The binder covers a mostly helical patch on an ASCH domain-containing protein from the Parcubacteria group. Two helical stretches and a short loop present aromatic and aliphatic side chains among polar ones, and an antibody Fv meets them with both its heavy and light chains.

Target sequence: MNTHTLHLNSSPFNKILDGLKTIESRLNDEKRRGFSVGDQLIFINRENGAEIQSTIIALHHFPSFTNLFFNLPNEKFGGESFEVLLQEINQFYSSEDEKCWGVVGIEFKINSHSI

Starting Fv: VH: QVQLQESGPGLVAPSQSLSITCTVSGFSLTDYNVNWVRQPPGKGLEWLGMILFDGRLEYNSALKSRLSISKDNSKSQVFLKMNSLHTDDTARYYCARVENLALDYWGQGTTVTVSS VL: DIVLTQSPASLSASVGETVTITCRASGNILKLLAWYQQKQGKSPQLLVYYASELADGVPSRFSGSGSGTQYSLKINSLQPDDFGSYYCQHLGHISTFGGGTKLEIK

In silico complex, binder last:
Amino acid sequence: MNTHTLHLNSSPFNKILDGLKTIESRLNDEKRRGFSVGDQLIFINRENGAEIQSTIIALHHFPSFTNLFFNLPNEKFGGESFEVLLQEINQFYSSEDEKCWGVVGIEFKINSHSI
Amino acid sequence: QVQLQESGPGLVAPSQSLSITCTVSGFSLTDYNVNWVRQPPGKGLEWLGMILFDGRLEYNSALKSRLSISKDNSKSQVFLKMNSLHTDDTARYYCARVENLALDYWGQGTTVTVSS
Amino acid sequence: DIVLTQSPASLSASVGETVTITCRASGNILKLLAWYQQKQGKSPQLLVYYASELADGVPSRFSGSGSGTQYSLKINSLQPDDFGSYYCQHLGHISTFGGGTKLEIK
């Protein structure tokens, strides 16, 4: 069991806190190829340093973000539509990066709840 | 080999319902999305709807109130039902598989004629 | 919902000519556009996906291009087998087809 960290802006971070977002999408680069189901995943708010501890419960591999957002329930990404999700992610990644690495939907469950 | 085959009623009376079965082979319905498309005689293609690999559904907005799509993964069958038929629903009906956000394999289609 | 306007509705051309068919979308479709060929009495066949990617087995004389709201299919050096109808399709969760272009030999 390994522990991984991912940094997020406040908007997606807060959507995880609210339970609206349960899949994070990334290039399936060398770092993400080291992820396994059952591993710990810590999200860090890049703006204020807040943390969320979670456990990876599934890894969904696709050749592109287009395929990922088309085939997975969009509500699990925080409630944005397929088109908005795709427009947002295309600001950060090129089709060459996607062809080189593929992409991964990292599905997780938050560990710590107010009980 | 990937194949899709439609089977339908042929002739149906107005105001009745049609049911078409798409039988697939060479792939699993738990791995691929399937679309329904129709083509009236001498006219263009019209998208009807999609059933996703996990069972989620999308429908043509103008036809949504009359359409129902379902599947049986274990029988490799996808079903289309359309209610309240008009003569304008006369068409060739196709099912097709999605790959790379395109329809890469199509059935041969089945003609449904709506007439009294 | 996206509306696709395909032009021309019909086109006559000779073997060896180069033709271009256009498809205009009512809004940005992010290159989520496919092209199909349909010969008389047959099912449609995929030519292009993602606006510009050729499907397997499609001759390289076919090419797709475009972005945003404007897309085209170009057929270089027409062959007798290329005559038929062509359709564009936007492939969102809600999908739509263009009205079609009939390509005839003359």

Residues are numbered sequentially along each chain, not by an antibody scheme. Nothing here is measured in a lab: the structures are computed, and each effect is judged from a model's assessment of the interface.

At the start, the heavy chain surrounds the target's Asn71 with Asn33, Phe53 and Arg56, and rests Met50 and Leu101 against the target's Phe70. The light chain reaches the target's Phe70 through His93, its Asn67 through Tyr50, and its stretch from Phe82 to Gln87 through Leu30 and Leu32. Each trial makes one change to the reference, the best design so far, which is initially the starting Fv.

## Trial 1: light-chain Leu32Pro

Light-chain Leu32, in CDR-L1, lies against the target's Thr66 and Phe82. Swap in Leu32Pro and the Fv ends up a weaker predicted binder, so the change is dropped. The model cannot place this variant with confidence, which leaves no new contacts to read. Proline has less reach than leucine and constrains the backbone, so it may both withdraw from Phe82 and distort the loop.

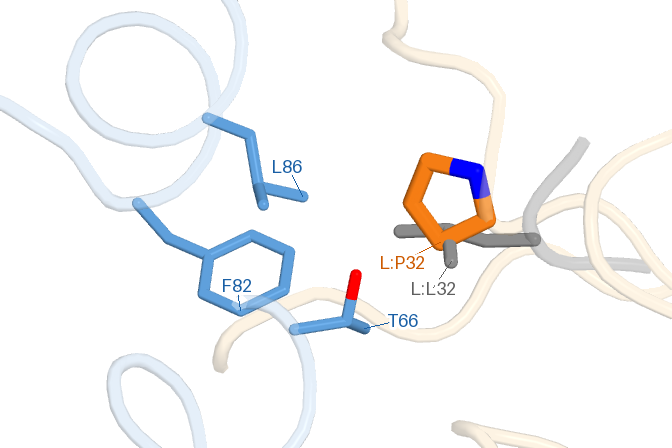
Light-chain Leu32Pro beside the target's Thr66, Phe82 and Leu86, with the old side chain gray, the new one orange and target residues blue. In every panel, a dashed line is a polar contact in that particular model; the description keeps to bonds found in a majority of the models.

## Trial 2: heavy-chain Asn100Leu

Heavy-chain Asn100, in CDR-H3, only grazes the target's Asn67. Swapping in Asn100Leu is predicted to leave the Fv a weaker binder, and the reference stands. No reliable pose emerges, and so faint an original contact does not explain the loss. The amide may help shape the loop or suit its polar neighbour better than leucine does.

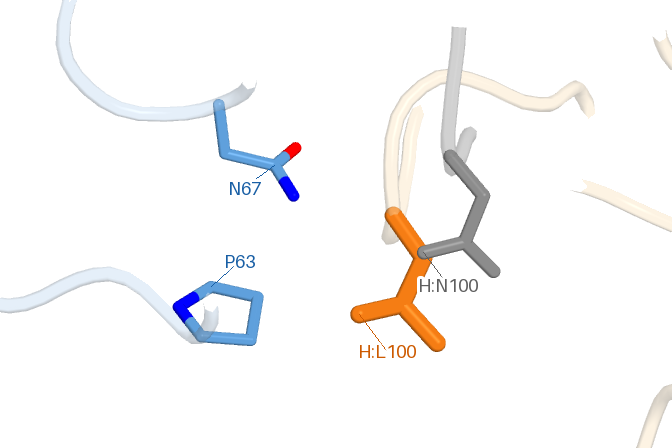
Heavy-chain Asn100Leu with the target's Pro63 and Asn67.

## Trial 3: light-chain Gly92Met

Light-chain Gly92, in CDR-L3, makes glancing contact with the target's Phe70. For Gly92Met, the model expects binding to fall, so glycine stays. The variant's placement is uncertain. A glycine at an interface can mark a spot with little room, and methionine's long side chain may not fit.

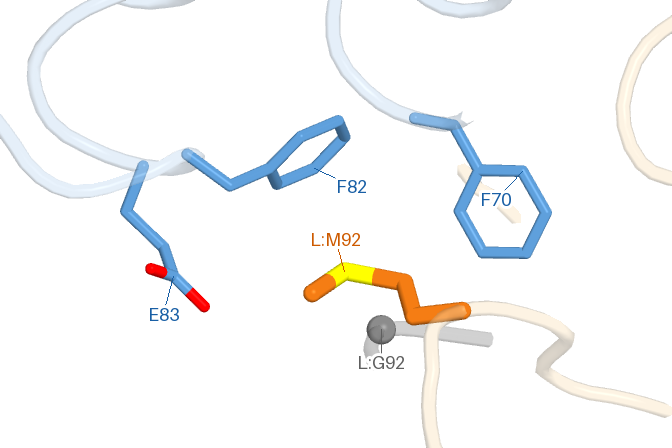
Light-chain Gly92Met near the target's Phe70, Phe82 and Glu83.

## Trial 4: light-chain Leu30Ser

Light-chain Leu30, in CDR-L1, nestles against the target's Glu83, Leu86 and Gln87. What Leu30Ser produces is weaker predicted binding, and it is set aside. The model settles on no dependable arrangement. Leucine can cover Leu86 and the carbon stems of the glutamate and glutamine, whereas serine is probably too short and polar to do so.

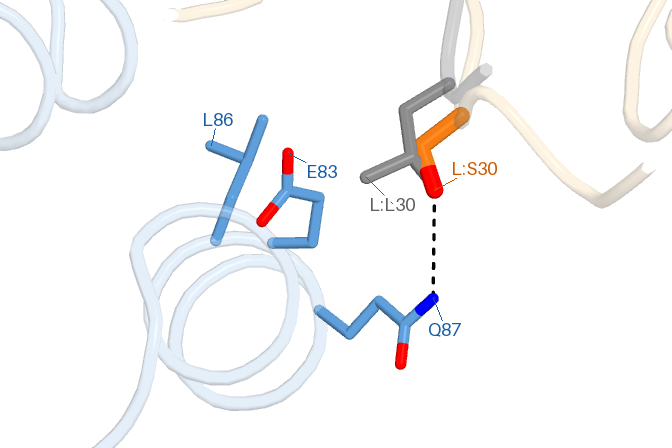
Light-chain Leu30Ser facing the target's Glu83, Leu86 and Gln87.

## Trial 5: light-chain His93Val

Light-chain His93, in CDR-L3, rests against the target's Phe70 and hydrogen-bonds to its backbone. The thing to know about His93Val is that it weakens the modelled interaction, so the reference is unchanged. There is no trustworthy pose to inspect. Valine's side chain cannot form hydrogen bonds, which suggests that this position needs a polar group as well as surface for packing.

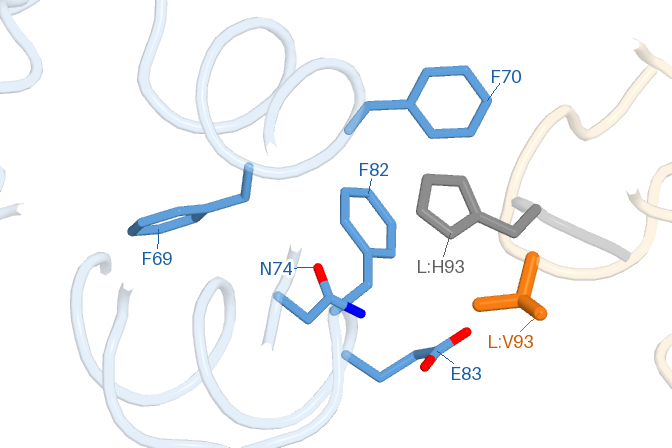
Light-chain His93Val among the target's Phe69, Phe70, Asn74, Phe82 and Glu83.

## Trial 6: light-chain Gly92Leu

This change returns to light-chain Gly92, at the edge of the target's Phe70. The Gly92Leu form is predicted to perform worse than the reference and is discarded. Its docking is again uncertain. Leucine and methionine differ in shape but are similarly large and nonpolar, so crowding is a plausible explanation for both.

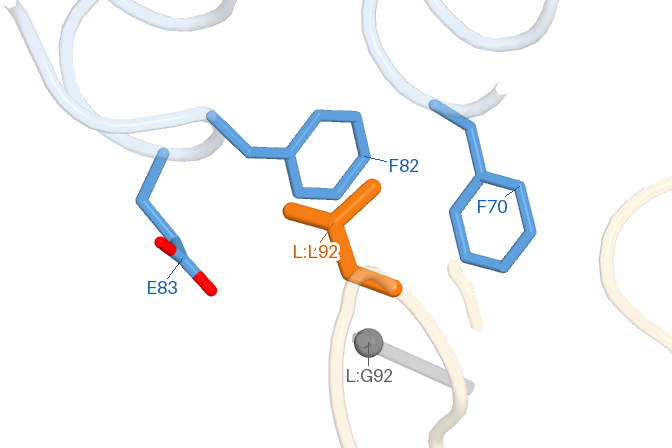
Light-chain Gly92Leu laid onto the reference's pose, with the target's Phe70, Phe82 and Glu83.

## Trial 7: heavy-chain Leu101Phe

Heavy-chain Leu101, in CDR-H3, sits against the target's Thr66, Asn67 and Phe70. Swap in Leu101Phe and the Fv comes out weaker in the prediction, so leucine remains. The model offers no convincing complex. Both side chains are hydrophobic, which points to shape: a broad, rigid ring may not fit where the branched leucine does.

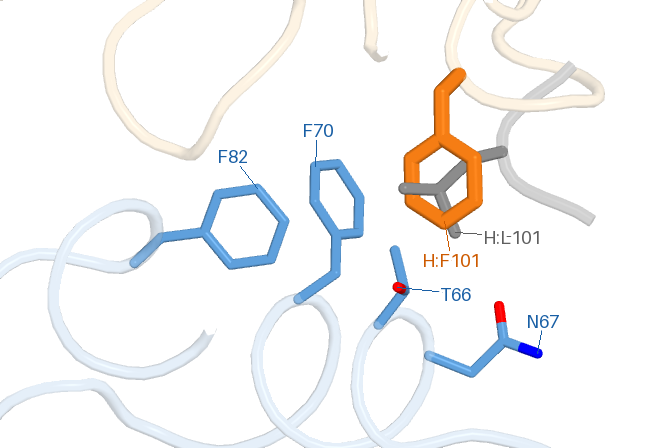
Heavy-chain Leu101Phe with the target's Thr66, Asn67, Phe70 and Phe82.

## Trial 8: light-chain Leu32Tyr

Here light-chain Leu32, which contacts the target's Thr66 and Phe82, is exchanged for an aromatic residue. Swapping in Leu32Tyr leaves a weaker computed binder, and the change is not kept. The pose cannot be trusted. With both compact proline and bulky tyrosine faring worse, the site appears to prefer something close to leucine's size and shape.

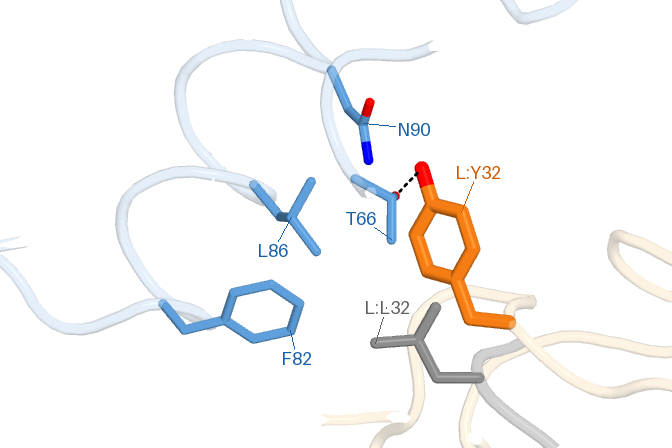
Light-chain Leu32Tyr near the target's Thr66, Phe82, Leu86 and Asn90.

## Trial 9: heavy-chain Phe53Trp

Heavy-chain Phe53, in CDR-H2, leans on the target's Asn71. For Phe53Trp, the model expects binding to rise, and this design becomes the reference.

Tryptophan keeps the packing and adds a hydrogen bond to the backbone of Asn71. Elsewhere, heavy-chain Leu101 now reaches the target's Phe82. The likely advantage is the indole NH, which lets an aromatic side chain donate a hydrogen bond, something phenylalanine's ring cannot offer.

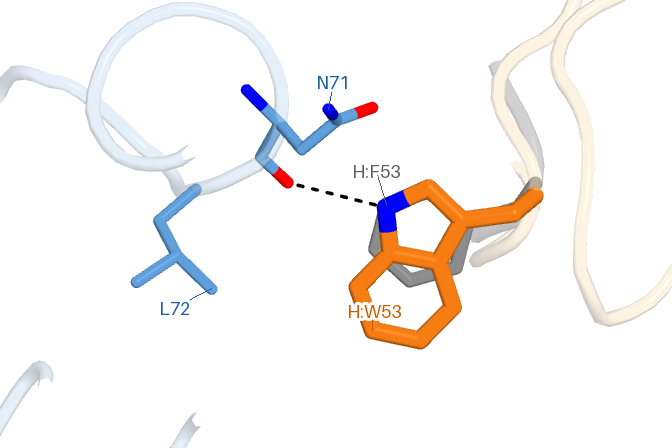
Heavy-chain Phe53Trp beside the target's Asn71 and Leu72.

## Trial 10: heavy-chain Asp54Tyr

Heavy-chain Asp54, next to the new tryptophan, just brushes the target's Asn71. What Asp54Tyr produces is essentially unaltered predicted binding, so the reference keeps aspartate.

Tyrosine settles against the target's Leu72 and Pro73, and light-chain His93 gains a hydrogen bond to the target's Asn74. However, heavy-chain Arg56 loses its bond to the Asn71 backbone and its contact with Pro73, while light-chain Leu30 loses Glu83. The ring seems to take over surface that arginine already uses, with gains and losses roughly cancelling.

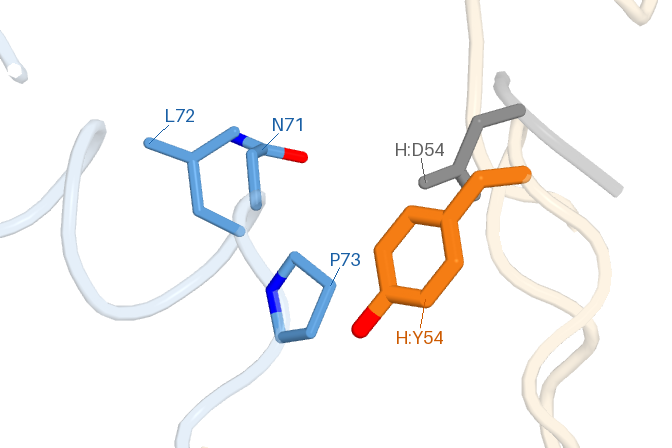
Heavy-chain Asp54Tyr with the target's Asn71, Leu72 and Pro73.

## Trial 11: heavy-chain Arg56Ile

Heavy-chain Arg56, in CDR-H2, lies along the target's Leu72 and Pro73 and hydrogen-bonds to the backbone of Asn71. The thing to know about Arg56Ile is that it greatly weakens the predicted interaction, so arginine stays. The model finds no credible placement. Arginine combines a long stem for packing with a tip that donates hydrogen bonds, and isoleucine probably lacks the reach to replace the first while supplying nothing for the second.

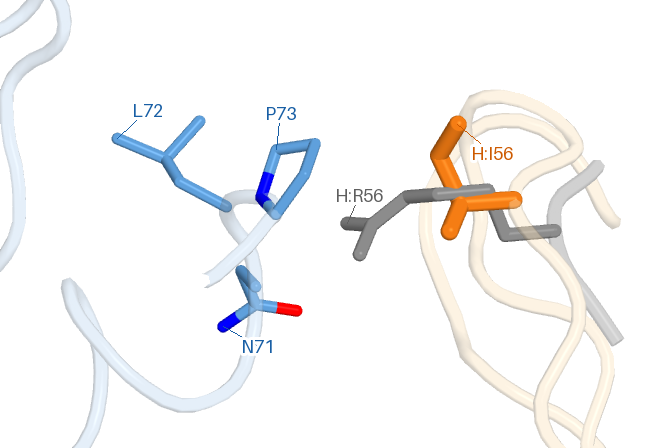
Heavy-chain Arg56Ile opposite the target's Asn71, Leu72 and Pro73.

## Trial 12: light-chain Leu30Ser

Leu30Ser comes up again, now alongside heavy-chain Trp53, with light-chain Leu30 still against the target's Glu83, Leu86 and Gln87. This form is predicted to perform far worse than the reference and is dropped. Once more the pose is unreliable. A loss in both backgrounds supports the inference that this helix needs nonpolar cover, and the tryptophan at the other side of the interface does not appear to compensate.

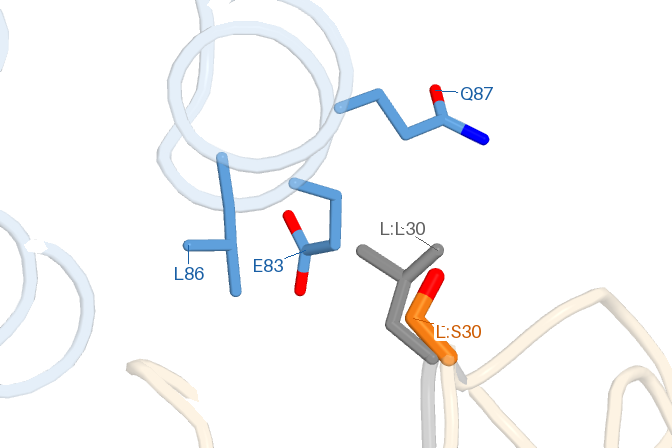
Light-chain Leu30Ser laid onto the reference's pose, with the target's Glu83, Leu86 and Gln87.

## Trial 13: light-chain His93Lys

Light-chain His93 still contacts the target's Phe70 and bonds to its backbone. Swap in His93Lys and the Fv ends up a stronger predicted binder, so lysine joins heavy-chain Trp53 in the reference.

Lysine preserves both interactions with Phe70 and adds a hydrogen bond to the target's Asn74. Its flexible stem can lie against the ring while its amino group reaches nearby oxygens. This fits the valine result: the position seems to reward a donor with enough reach.

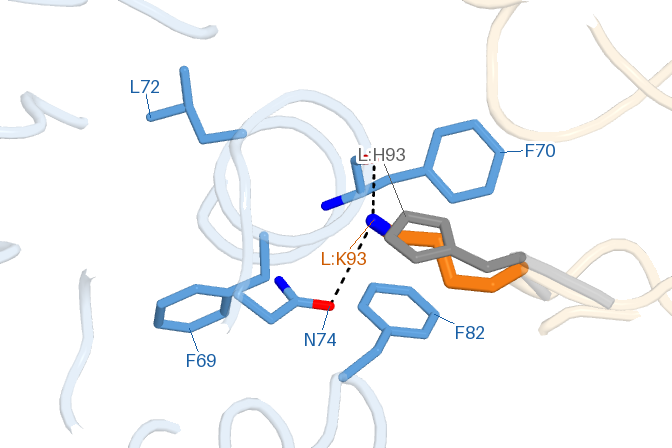
Light-chain His93Lys among the target's Phe69, Phe70, Leu72, Asn74 and Phe82.

## Trial 14: heavy-chain Leu52Ile

Heavy-chain Leu52, in CDR-H2, has only marginal contact with the target's Phe70. Swapping in Leu52Ile is expected to leave the Fv a weaker binder, and leucine is retained. Isoleucine makes an equally faint contact, with Asn71 instead, so the contacts do not explain the result. Branching closer to the backbone might disturb the loop that carries heavy-chain Trp53 and Arg56.

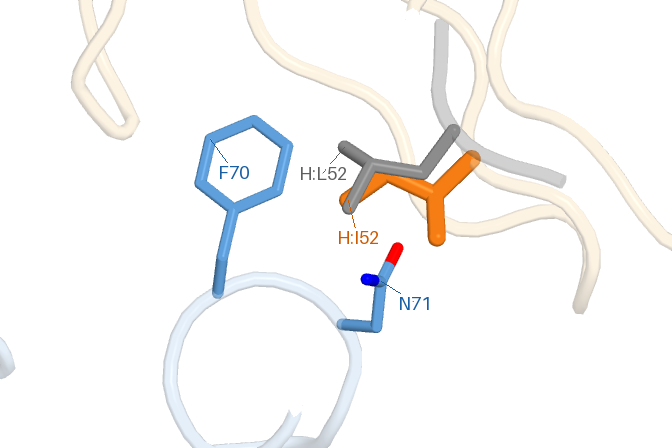
Heavy-chain Leu52Ile near the target's Phe70 and Asn71.

## Trial 15: heavy-chain Asp54Tyr

Asp54Tyr is now tried with light-chain Lys93 present, and heavy-chain Asp54 still only skims the target's Asn71. This time the model expects binding to fall, so the reference stands.

Tyrosine again covers the target's Leu72 and Pro73. Heavy-chain Arg56 loses both of them, along with its bond to the Asn71 backbone, and forms a salt bridge with the target's Glu75. Heavy-chain Val98 and Leu101 gain contact with the target's Phe70 and Asn67, respectively. In both backgrounds, then, tyrosine appears to displace arginine. The earlier trade included a new bond to Asn74, which Lys93 already supplies, and that may be why the balance is now unfavorable.

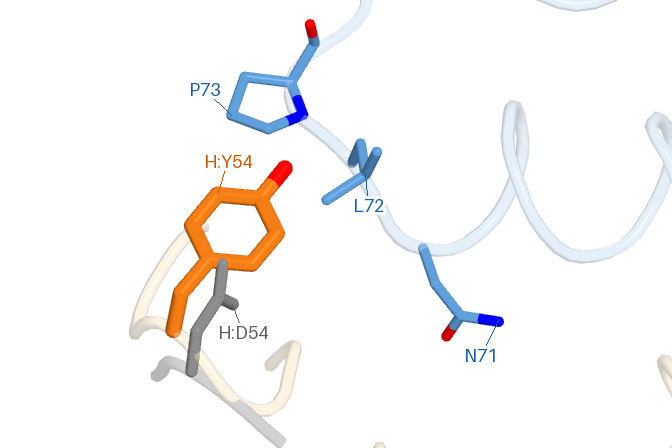
Heavy-chain Asp54Tyr beside the target's Asn71, Leu72 and Pro73.

## Trial 16: light-chain Gly92Ser

In the current reference, light-chain Gly92 lightly touches the target's Phe70 and Phe82. What Gly92Ser produces is tighter predicted binding, and the change is kept.

Serine fits against Phe82 and hydrogen-bonds to the target's Glu83, while heavy-chain Val98 gains contact with Phe70. The site seems to have room for a small polar side chain but not for methionine or leucine, although those were tried in an earlier background.

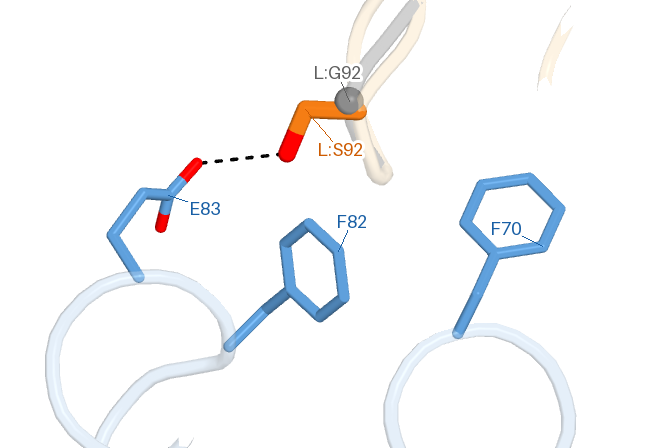
Light-chain Gly92Ser with the target's Phe70, Phe82 and Glu83.

## The resulting design

The best design overall carries heavy-chain Phe53Trp with light-chain His93Lys and Gly92Ser. It is predicted to bind far better than the starting Fv, though its modelled interface is only moderately confident.

Final Fv: VH: QVQLQESGPGLVAPSQSLSITCTVSGFSLTDYNVNWVRQPPGKGLEWLGMILWDGRLEYNSALKSRLSISKDNSKSQVFLKMNSLHTDDTARYYCARVENLALDYWGQGTTVTVSS VL: DIVLTQSPASLSASVGETVTITCRASGNILKLLAWYQQKQGKSPQLLVYYASELADGVPSRFSGSGSGTQYSLKINSLQPDDFGSYYCQHLSKISTFGGGTKLEIK

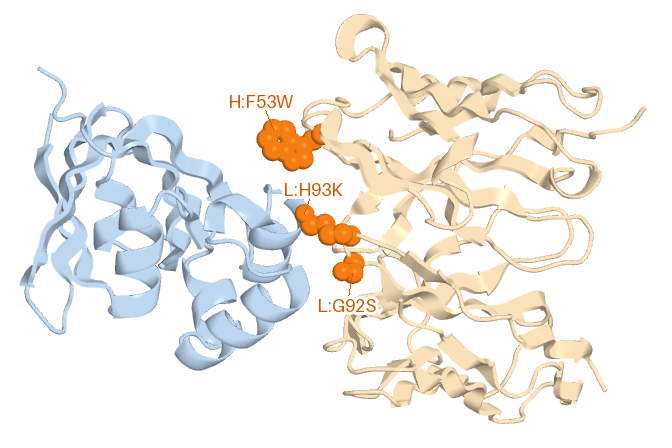
The whole final complex, with the target pale blue, the binder pale orange and side chains that differ from the start as orange spheres.

## What this target wants

The predictions favor a nonpolar centre bordered by well-placed hydrogen bonds. In the final model, the target's Phe70 is surrounded by heavy-chain Met50, Val98 and Leu101 and light-chain Leu91 and Lys93. The target's Phe82 meets heavy-chain Leu101 and light-chain Leu32 and Ser92, while light-chain Leu30 covers Glu83, Leu86 and Gln87. Leucine is preferred over every alternative tried at light-chain 30 and 32 and heavy-chain 101.

Around that centre, the model favors side chains that both pack and donate hydrogen bonds. Heavy-chain Trp53 and Arg56 bond to the target's Asn71 backbone, with heavy-chain Asn33 also bonding to that residue. Light-chain Lys93 bonds to the target's Asn74 and the backbone of Phe70 and Leu72, and the small light-chain Ser92 reaches Glu83.

The predictions argue against aromatic rings at light-chain 32 or heavy-chain 101, proline at light-chain 32, serine at light-chain 30 and large nonpolar residues at light-chain 92. They also disfavor replacing the donors at heavy-chain 56 and light-chain 93 with short aliphatic residues, or crowding Arg56 with a tyrosine at heavy-chain 54. Even heavy-chain Leu52 and Asn100, which hardly meet the target, fare better than the replacements tried.